Engineer: The target is MICOS complex subunit MIC13, from Gnathostomata: MNSSFPPLQNVEVSVWVTVLAVIWLHTTCVDQREEWELLEKKAVSWIRAKAGSSLGEIVRAGNELLKSSVDPKVFGL

The starting antibody Fv, numbered sequentially along each chain, is: VH: QVQLKESGPGLVAPSQSLSITCTVSGFSLTDNNMNWVRQPPGKGLEWLGMIYKNGDTYYNSALKSRLSISKDNSKSQVFLKMNSLHTDDTARYYCARSTPFSLKYWGQGTTLTVSS VL: DIQMTQSPASLSASVGETVTITCRASGNINKFLAWYQQKQGKSPQLLVYYAKLLKDGVPSRFSGSGSGTQYSLKINSLQPEDFGSYYCQHVFIWPYTFGGGTKLEIK

The predicted pose of the binder on its target:
Amino acid sequence: MNSSFPPLQNVEVSVWVTVLAVIWLHTTCVDQREEWELLEKKAVSWIRAKAGSSLGEIVRAGNELLKSSVDPKVFGL
Amino acid sequence: QVQLKESGPGLVAPSQSLSITCTVSGFSLTDNNMNWVRQPPGKGLEWLGMIYKNGDTYYNSALKSRLSISKDNSKSQVFLKMNSLHTDDTARYYCARSTPFSLKYWGQGTTLTVSS
Amino acid sequence: DIQMTQSPASLSASVGETVTITCRASGNINKFLAWYQQKQGKSPQLLVYYAKLLKDGVPSRFSGSGSGTQYSLKINSLQPEDFGSYYCQHVFIWPYTFGGGTKLEIK
Repeated sequence: MNSSFPPLQNVEVSVWVTVLAVIWLHTTCVDQREEWELLEKKAVSWIRAKAGSSLGEIVRAGNELLKSSVDPKVFGL
Repeated sequence: QVQLKESGPGLVAPSQSLSITCTVSGFSLTDNNMNWVRQPPGKGLEWLGMIYKNGDTYYNSALKSRLSISKDNSKSQVFLKMNSLHTDDTARYYCARSTPFSLKYWGQGTTLTVSS
Repeated sequence: DIQMTQSPASLSASVGETVTITCRASGNINKFLAWYQQKQGKSPQLLVYYAKLLKDGVPSRFSGSGSGTQYSLKINSLQPEDFGSYYCQHVFIWPYTFGGGTKLEIK
């Protein structure tokens, strides 16, 4: 419920939310993959550019938060 | 490889000003937020402030009136300045790079002694 | 500002024991909490990020837990190299304050 992220933390909110959204698609919306696959590719490209070498930690934290185990290779890791 | 190294004057008299430089390599200051942390002898860690990749600065509220953080992206240097030094400003001063959920990369620190 | 209250301030334990260090935040930090180990004369070293995730290379005898305002670091089967000081820090919203620290000494 209180899931808003503060605007000035070590992880940019837009990057964090985008990582969570990609994990959510891969765990919840698998049956509709062809409907979101292009959007997911653009999202992954964007978060790789924004997060750089930090992306691995953000993905691990996203999996922990969502109790998921999406393969880091989805993010190009 | 990520490296951070602090350098400063070592010994300074009370009421004077401090200037410490953090020189970094292996990453860009245009892409990373940087922090200053100090530790008085035998005491805990105290966060002093940070400079965002875009240049915005944020400070420990108790020390804000005496602190200034700046950087030179092209020289890969971050600067800490502190005015009106007291003997209880004696501490080891660290620079550290922000990572999403922590301060993962730390310099070795440099000791400042404030003494007459 | 969010303050971190860390306990105990000091702790003596024998090799092989299990110890737990706690941090309480004055407001919800949403698991944006790190644990650091500092050996005498050295810089702090990251152990745990996002409350529970171990930095690569940190032994699995370390474990972090917690949510909301209550967080813990547990060290199972304490080894001689584990003594030193431990600090929590939140990284939710600046100022990114540290706990007061715990000095862990071998009995």

Analyst: All structures, and all verdicts on whether binding rises, falls or holds, are computed rather than measured.

Engineer: In VL, are L to N at position 53, F to I at position 92 and Y to L at position 96 bad news?

Analyst: Yes, predicted binding suffers badly, and no reliable pose emerges. VL L53 lay against target R60 and A61, while VL Y96 hydrogen-bonded to target L8's backbone. Losing a greasy contact or that hydroxyl could each matter.

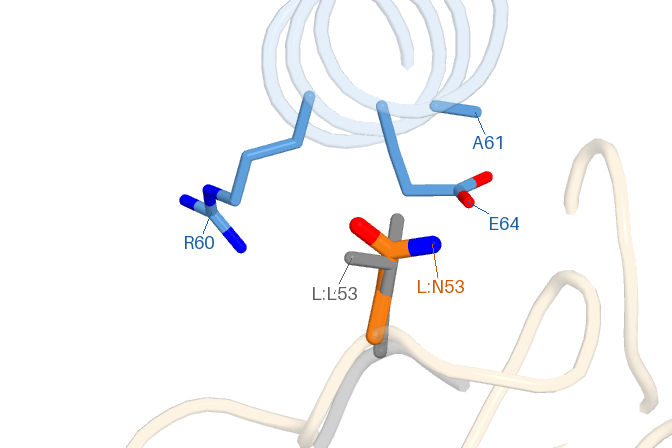
VL L to N at position 53 near target R60, A61 and E64, with old side chains gray, new ones orange and target residues blue. The close-ups each come from a single predicted structure, whose polar contacts are dashed; the text counts only contacts that most of the models share.

Engineer: After VH Y to R at position 52, K to N at position 53 and S to A at position 98, how well does it bind?

Analyst: Probably about as well as before. Hydrogen bonds to target Q9 and N10 go, as does VH K53's salt bridge to target E12, suggesting these are dispensable. We keep the starting design.

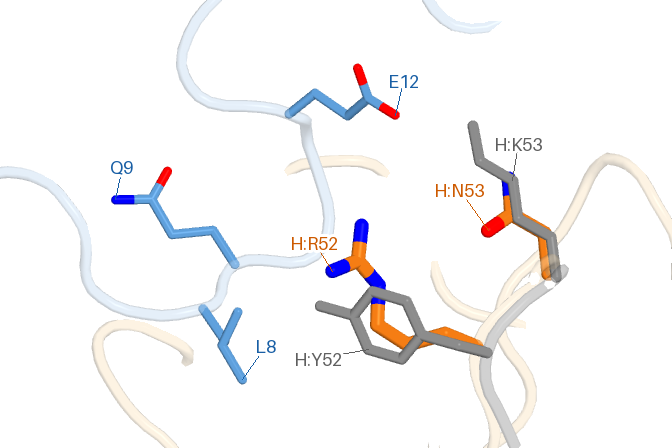
VH Y to R at position 52 and K to N at position 53, near target L8, Q9 and E12.

Engineer: Is binding reinforced by VH T to W at position 99 and F to L at position 101, with VL F to Y at position 32 and D to Y at position 56?

Analyst: No, likely severely undermined, with no dependable pose. VH F101, in CDR-H3, nestled against target V11, W16 and A61. Leucine may underfill that hydrophobic patch, though the other edits could be responsible.

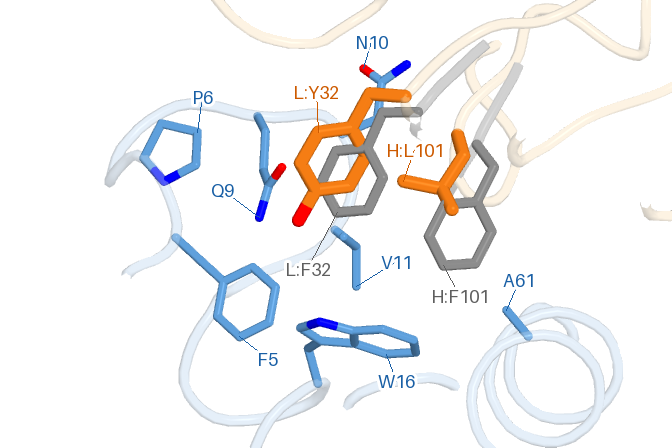
VH F to L at position 101 and VL F to Y at position 32, overlaid on the earlier pose near target F5, V11 and W16.

Engineer: What is expected from VH N to H at position 32 with VL F to R at position 92?

Analyst: Probably unchanged binding, so neither is kept. VH H32 finds no stable partner. VL R92 leans on target P6, which phenylalanine only grazed, but VL Y96 loses its backbone hydrogen bond.

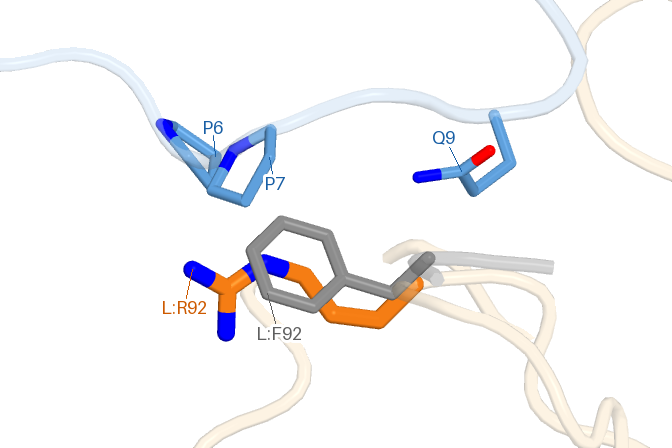
VL F to R at position 92, near target P6, P7 and Q9.

Engineer: Judge VH Y to Q at position 52, R to T at position 97, F to W at position 101 and K to Y at position 104: does binding drop?

Analyst: Yes, predicted binding plunges, leaving no credible pose. Tryptophan may be too bulky for VH F101's niche, and VH K104's salt bridge to target E57 is forfeited, but neither effect is isolated.

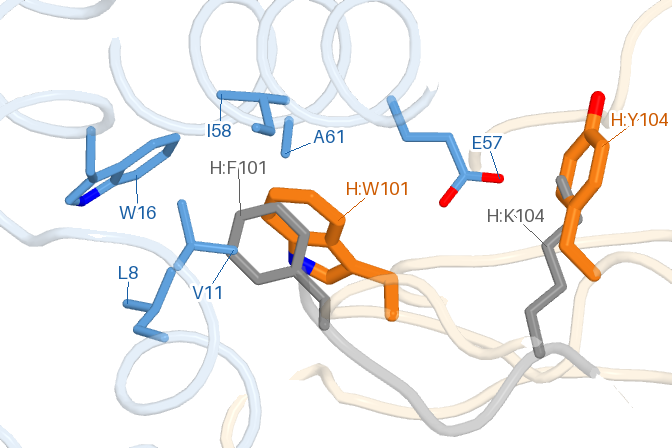
VH F to W at position 101 and K to Y at position 104, near target W16, E57 and I58.

Engineer: In VH, are N to H at position 32, S to A at position 98, T to A at position 99 and K to D at position 104 bad news?

Analyst: No, predicted binding rises, making this the running best. In CDR-H3, A98 fits against target Q9 and N10, and A99 keeps the backbone hydrogen bond to N10, which needs no particular side chain. VH D104 swaps a salt bridge for like charge beside target E57, so the contacts hardly explain the gain.

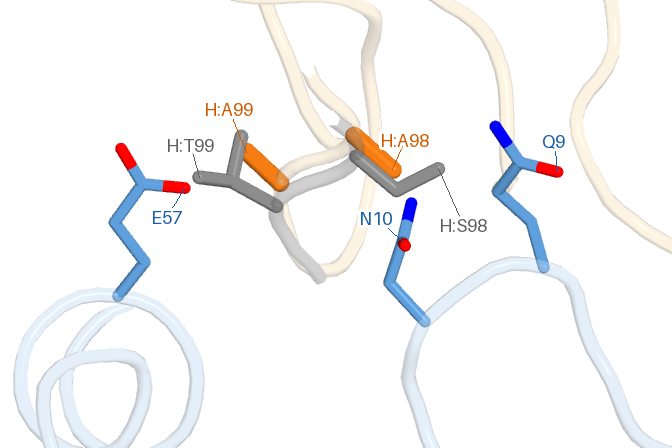
VH T to A at position 99 and S to A at position 98, near target Q9, N10 and E57.

Engineer: After VL V to I at position 91 and I to K at position 93, how does it bind?

Analyst: Probably about as well, and neither is kept. In CDR-L3, position 91 trades target Q9 for N10, while position 93 leaves target P6 and just brushes L8.

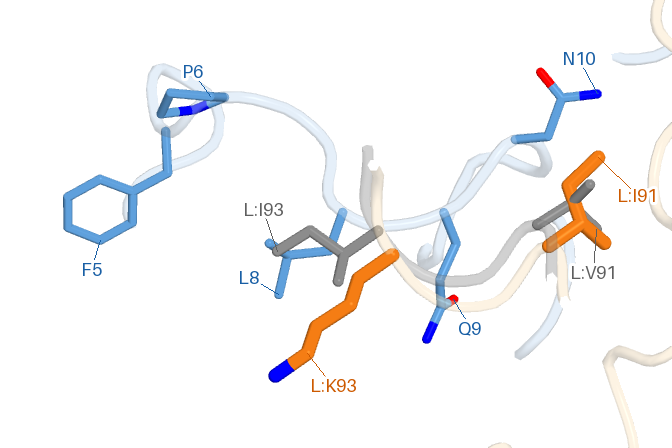
VL V to I at position 91 and I to K at position 93, near target P6, Q9 and N10.

Engineer: Is binding reinforced by VH A to D at position 99 with VL Y to E at position 96?

Analyst: No, likely badly undermined, and the pose is uncertain. These positions met target N10 and Q9; burying acids against that uncharged stretch may be costly.

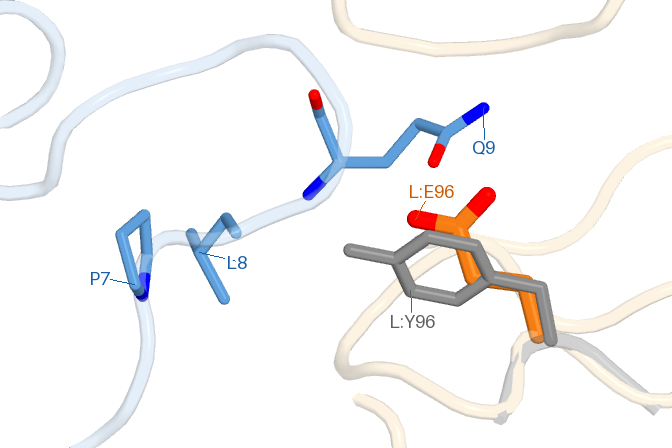
VL Y to E at position 96, overlaid on the earlier pose near target P7, L8 and Q9.

Engineer: What is expected from VH N to D at position 35 and P to V at position 100, with VL Y to I at position 50 and W to R at position 94?

Analyst: Probably diminished binding. The pose moves, VH position 35 loses its hydrogen bond to target Q9, and VL K52 its salt bridge to target E64. VH V100 gains a backbone bond to target E57, apparently too little compensation.

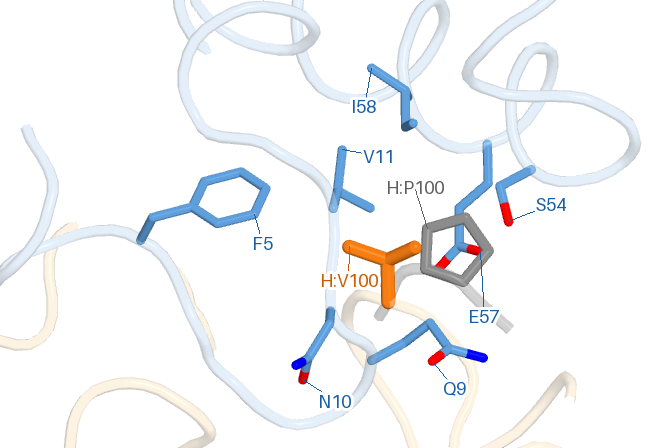
VH P to V at position 100, near target V11, E57 and I58.

Engineer: Judge VH Y to M at position 52 with P to L at position 100: does binding drop?

Analyst: Yes, steeply in the prediction, with no trustworthy pose. VH Y52 hydrogen-bonded to the backbone of target P7 and L8. VH P100 sat against target V11, S54, E57 and I58, and its rigid ring may shape CDR-H3.

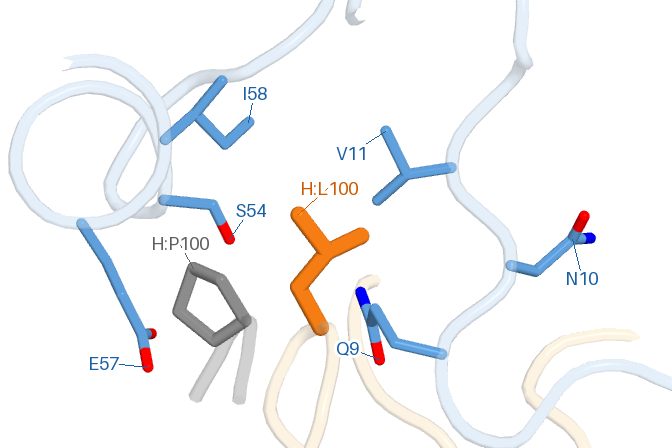
VH P to L at position 100, near target S54, E57 and I58.

Engineer: Are VH Y to W at position 58 and P to Y at position 100, with VL Y to Q at position 50, bad news?

Analyst: Yes, predicted binding suffers heavily, and no pose is convincing. Tyrosine may crowd the proline's site, while glutamine removes the ring VL Y50 laid against target W16, A61 and E64.

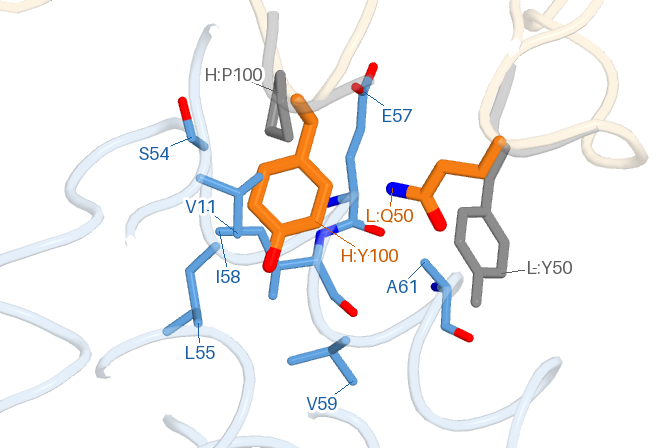
VH P to Y at position 100 and VL Y to Q at position 50, overlaid on the earlier pose near target E57, I58 and A61.

Engineer: After VL Y to L at position 49 and Y to H at position 96, how does it bind?

Analyst: Probably much as before, so the running best stays. Framework L49 still touches target E57 but cannot hydrogen-bond to R60; VL L54's backbone does so instead, perhaps compensating. VL H96 only skims target Q9 and its neighbors.

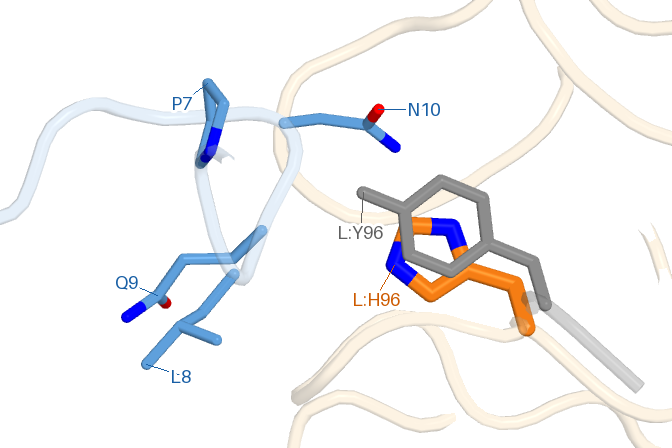
VL Y to H at position 96, near target L8, Q9 and N10.

Engineer: Is binding reinforced by VL N to E at position 30, F to R at position 92 and Y to M at position 96?

Analyst: Yes, likely reinforced, and this candidate becomes the running best. VL E30 and R92 lightly touch target N2 and S4, while flexible M96 keeps the contact with Q9. Such small differences don't reveal which edit helps.

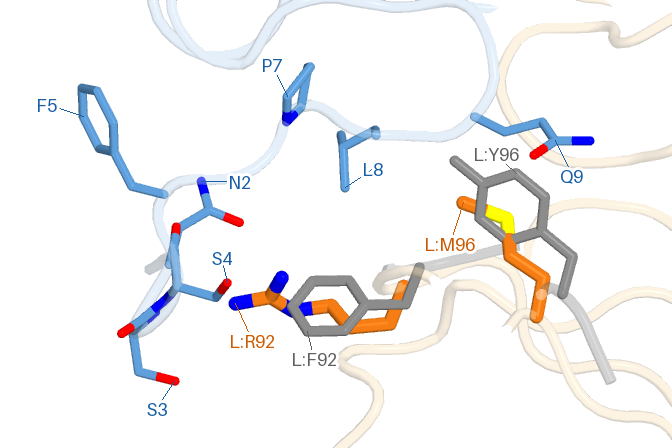
VL F to R at position 92 and Y to M at position 96, near target S4, L8 and Q9.

Engineer: What is expected from VH M to L at position 50, A to N at position 98 and L to F at position 103?

Analyst: Probably diminished binding. VH N98 hydrogen-bonds to target N10, but the pose slides and all three positions lose target Q9. Extra hydrogen bonds may not repay a disturbed fit.

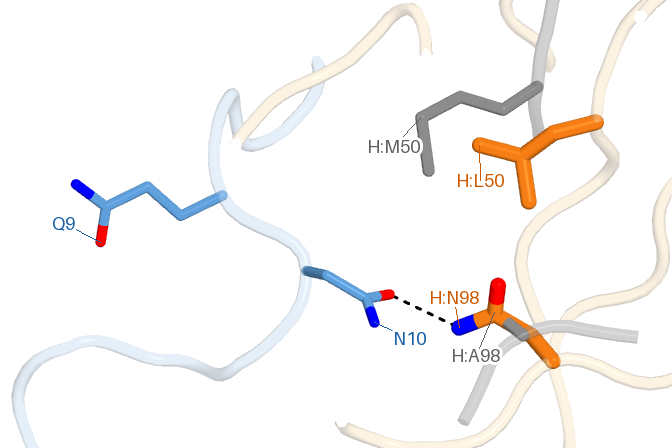
VH A to N at position 98 and M to L at position 50, near target Q9 and N10.

Engineer: Judge VH F to V at position 101 with VL R to Y at position 92: does binding drop?

Analyst: Yes, predicted binding drops sharply. VH F101 spanned target W16, I58 and A61, whereas valine meets only F5, probably lacking the reach. VL Y92 makes merely glancing contacts.

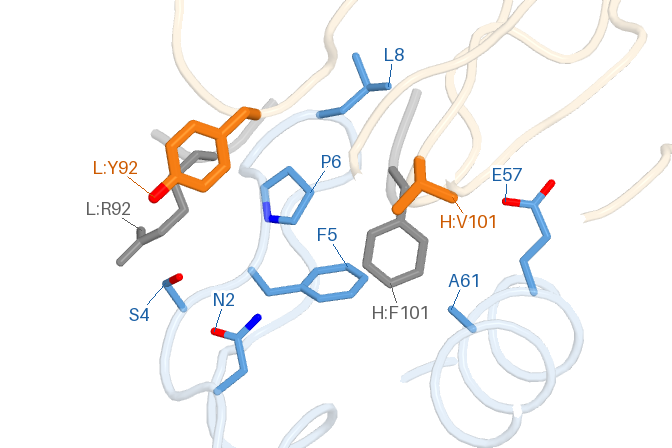
VH F to V at position 101 and VL R to Y at position 92, near target S4, F5 and A61.

Engineer: Is VH Y to G at position 52 with VL W to L at position 94 bad news?

Analyst: No, predicted binding rises, giving a new running best. VH position 52 gives up target P7, and VL L94 takes it over where tryptophan had no lasting contact. VH N33 and M50 now press on target L8. Removing bulk may let this loop settle in.

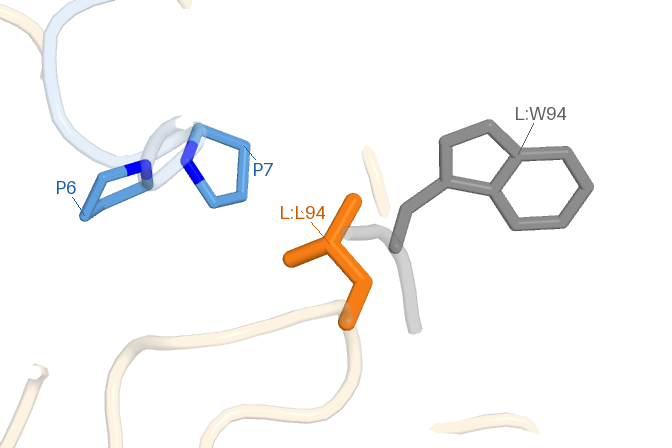
VL W to L at position 94, near target P6 and P7.

Engineer: After VH N to D at position 35 and P to L at position 100, with VL K to I at position 31, how does it bind?

Analyst: Probably far less well. VL position 31 sheds its like charge near target K67, but the pose shifts. VH L100 leaves target S54 and E57 for V11 and W16. Although VH D35 bonds to target Q9, VH D31 and H32 no longer do.

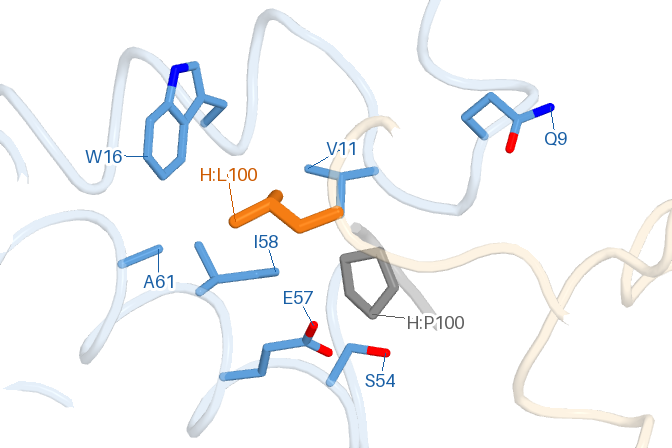
VH P to L at position 100, near target V11, W16 and I58.

Engineer: Which design is best overall, and what does this target want?

Analyst: The candidate that added VH G52 and VL L94, predicted to bind far better than the start, with a confident interface: VH: QVQLKESGPGLVAPSQSLSITCTVSGFSLTDHNMNWVRQPPGKGLEWLGMIGKNGDTYYNSALKSRLSISKDNSKSQVFLKMNSLHTDDTARYYCARAAPFSLDYWGQGTTLTVSS VL: DIQMTQSPASLSASVGETVTITCRASGNIEKFLAWYQQKQGKSPQLLVYYAKLLKDGVPSRFSGSGSGTQYSLKINSLQPEDFGSYYCQHVRILPMTFGGGTKLEIK

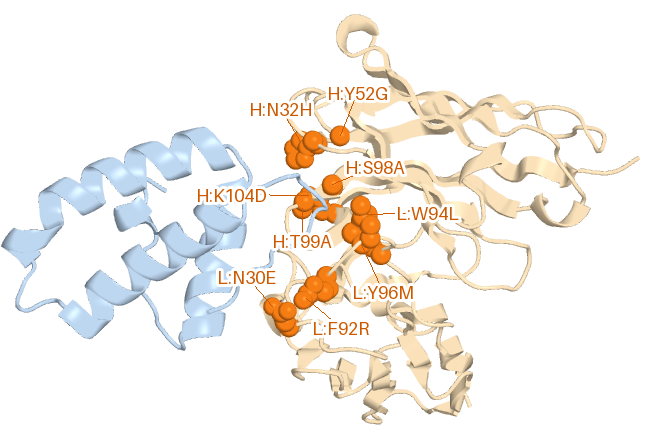
The whole final complex, with the target pale blue, the binder pale orange and side chains differing from the start as orange spheres.

Analyst: The predictions favor gripping two target regions. For the loop from F5 to N10, they favor nonpolar side chains at VL F32, V91, L94 and M96 and VH M50 and A98, hydrogen bonds from VH D31, H32, N33 and K53, and perhaps free space at VH position 52.

Along the target helix from S54 to L65, they favor compact VH P100, aromatic VH F101 and VL Y50, hydrophobic VL L53, and positive VL K52 opposite target E64.

They argue against replacing VH P100 or F101, and against acids at VH positions 35 and 99 or VL position 96. Every such candidate fared worse, though each carried other edits too.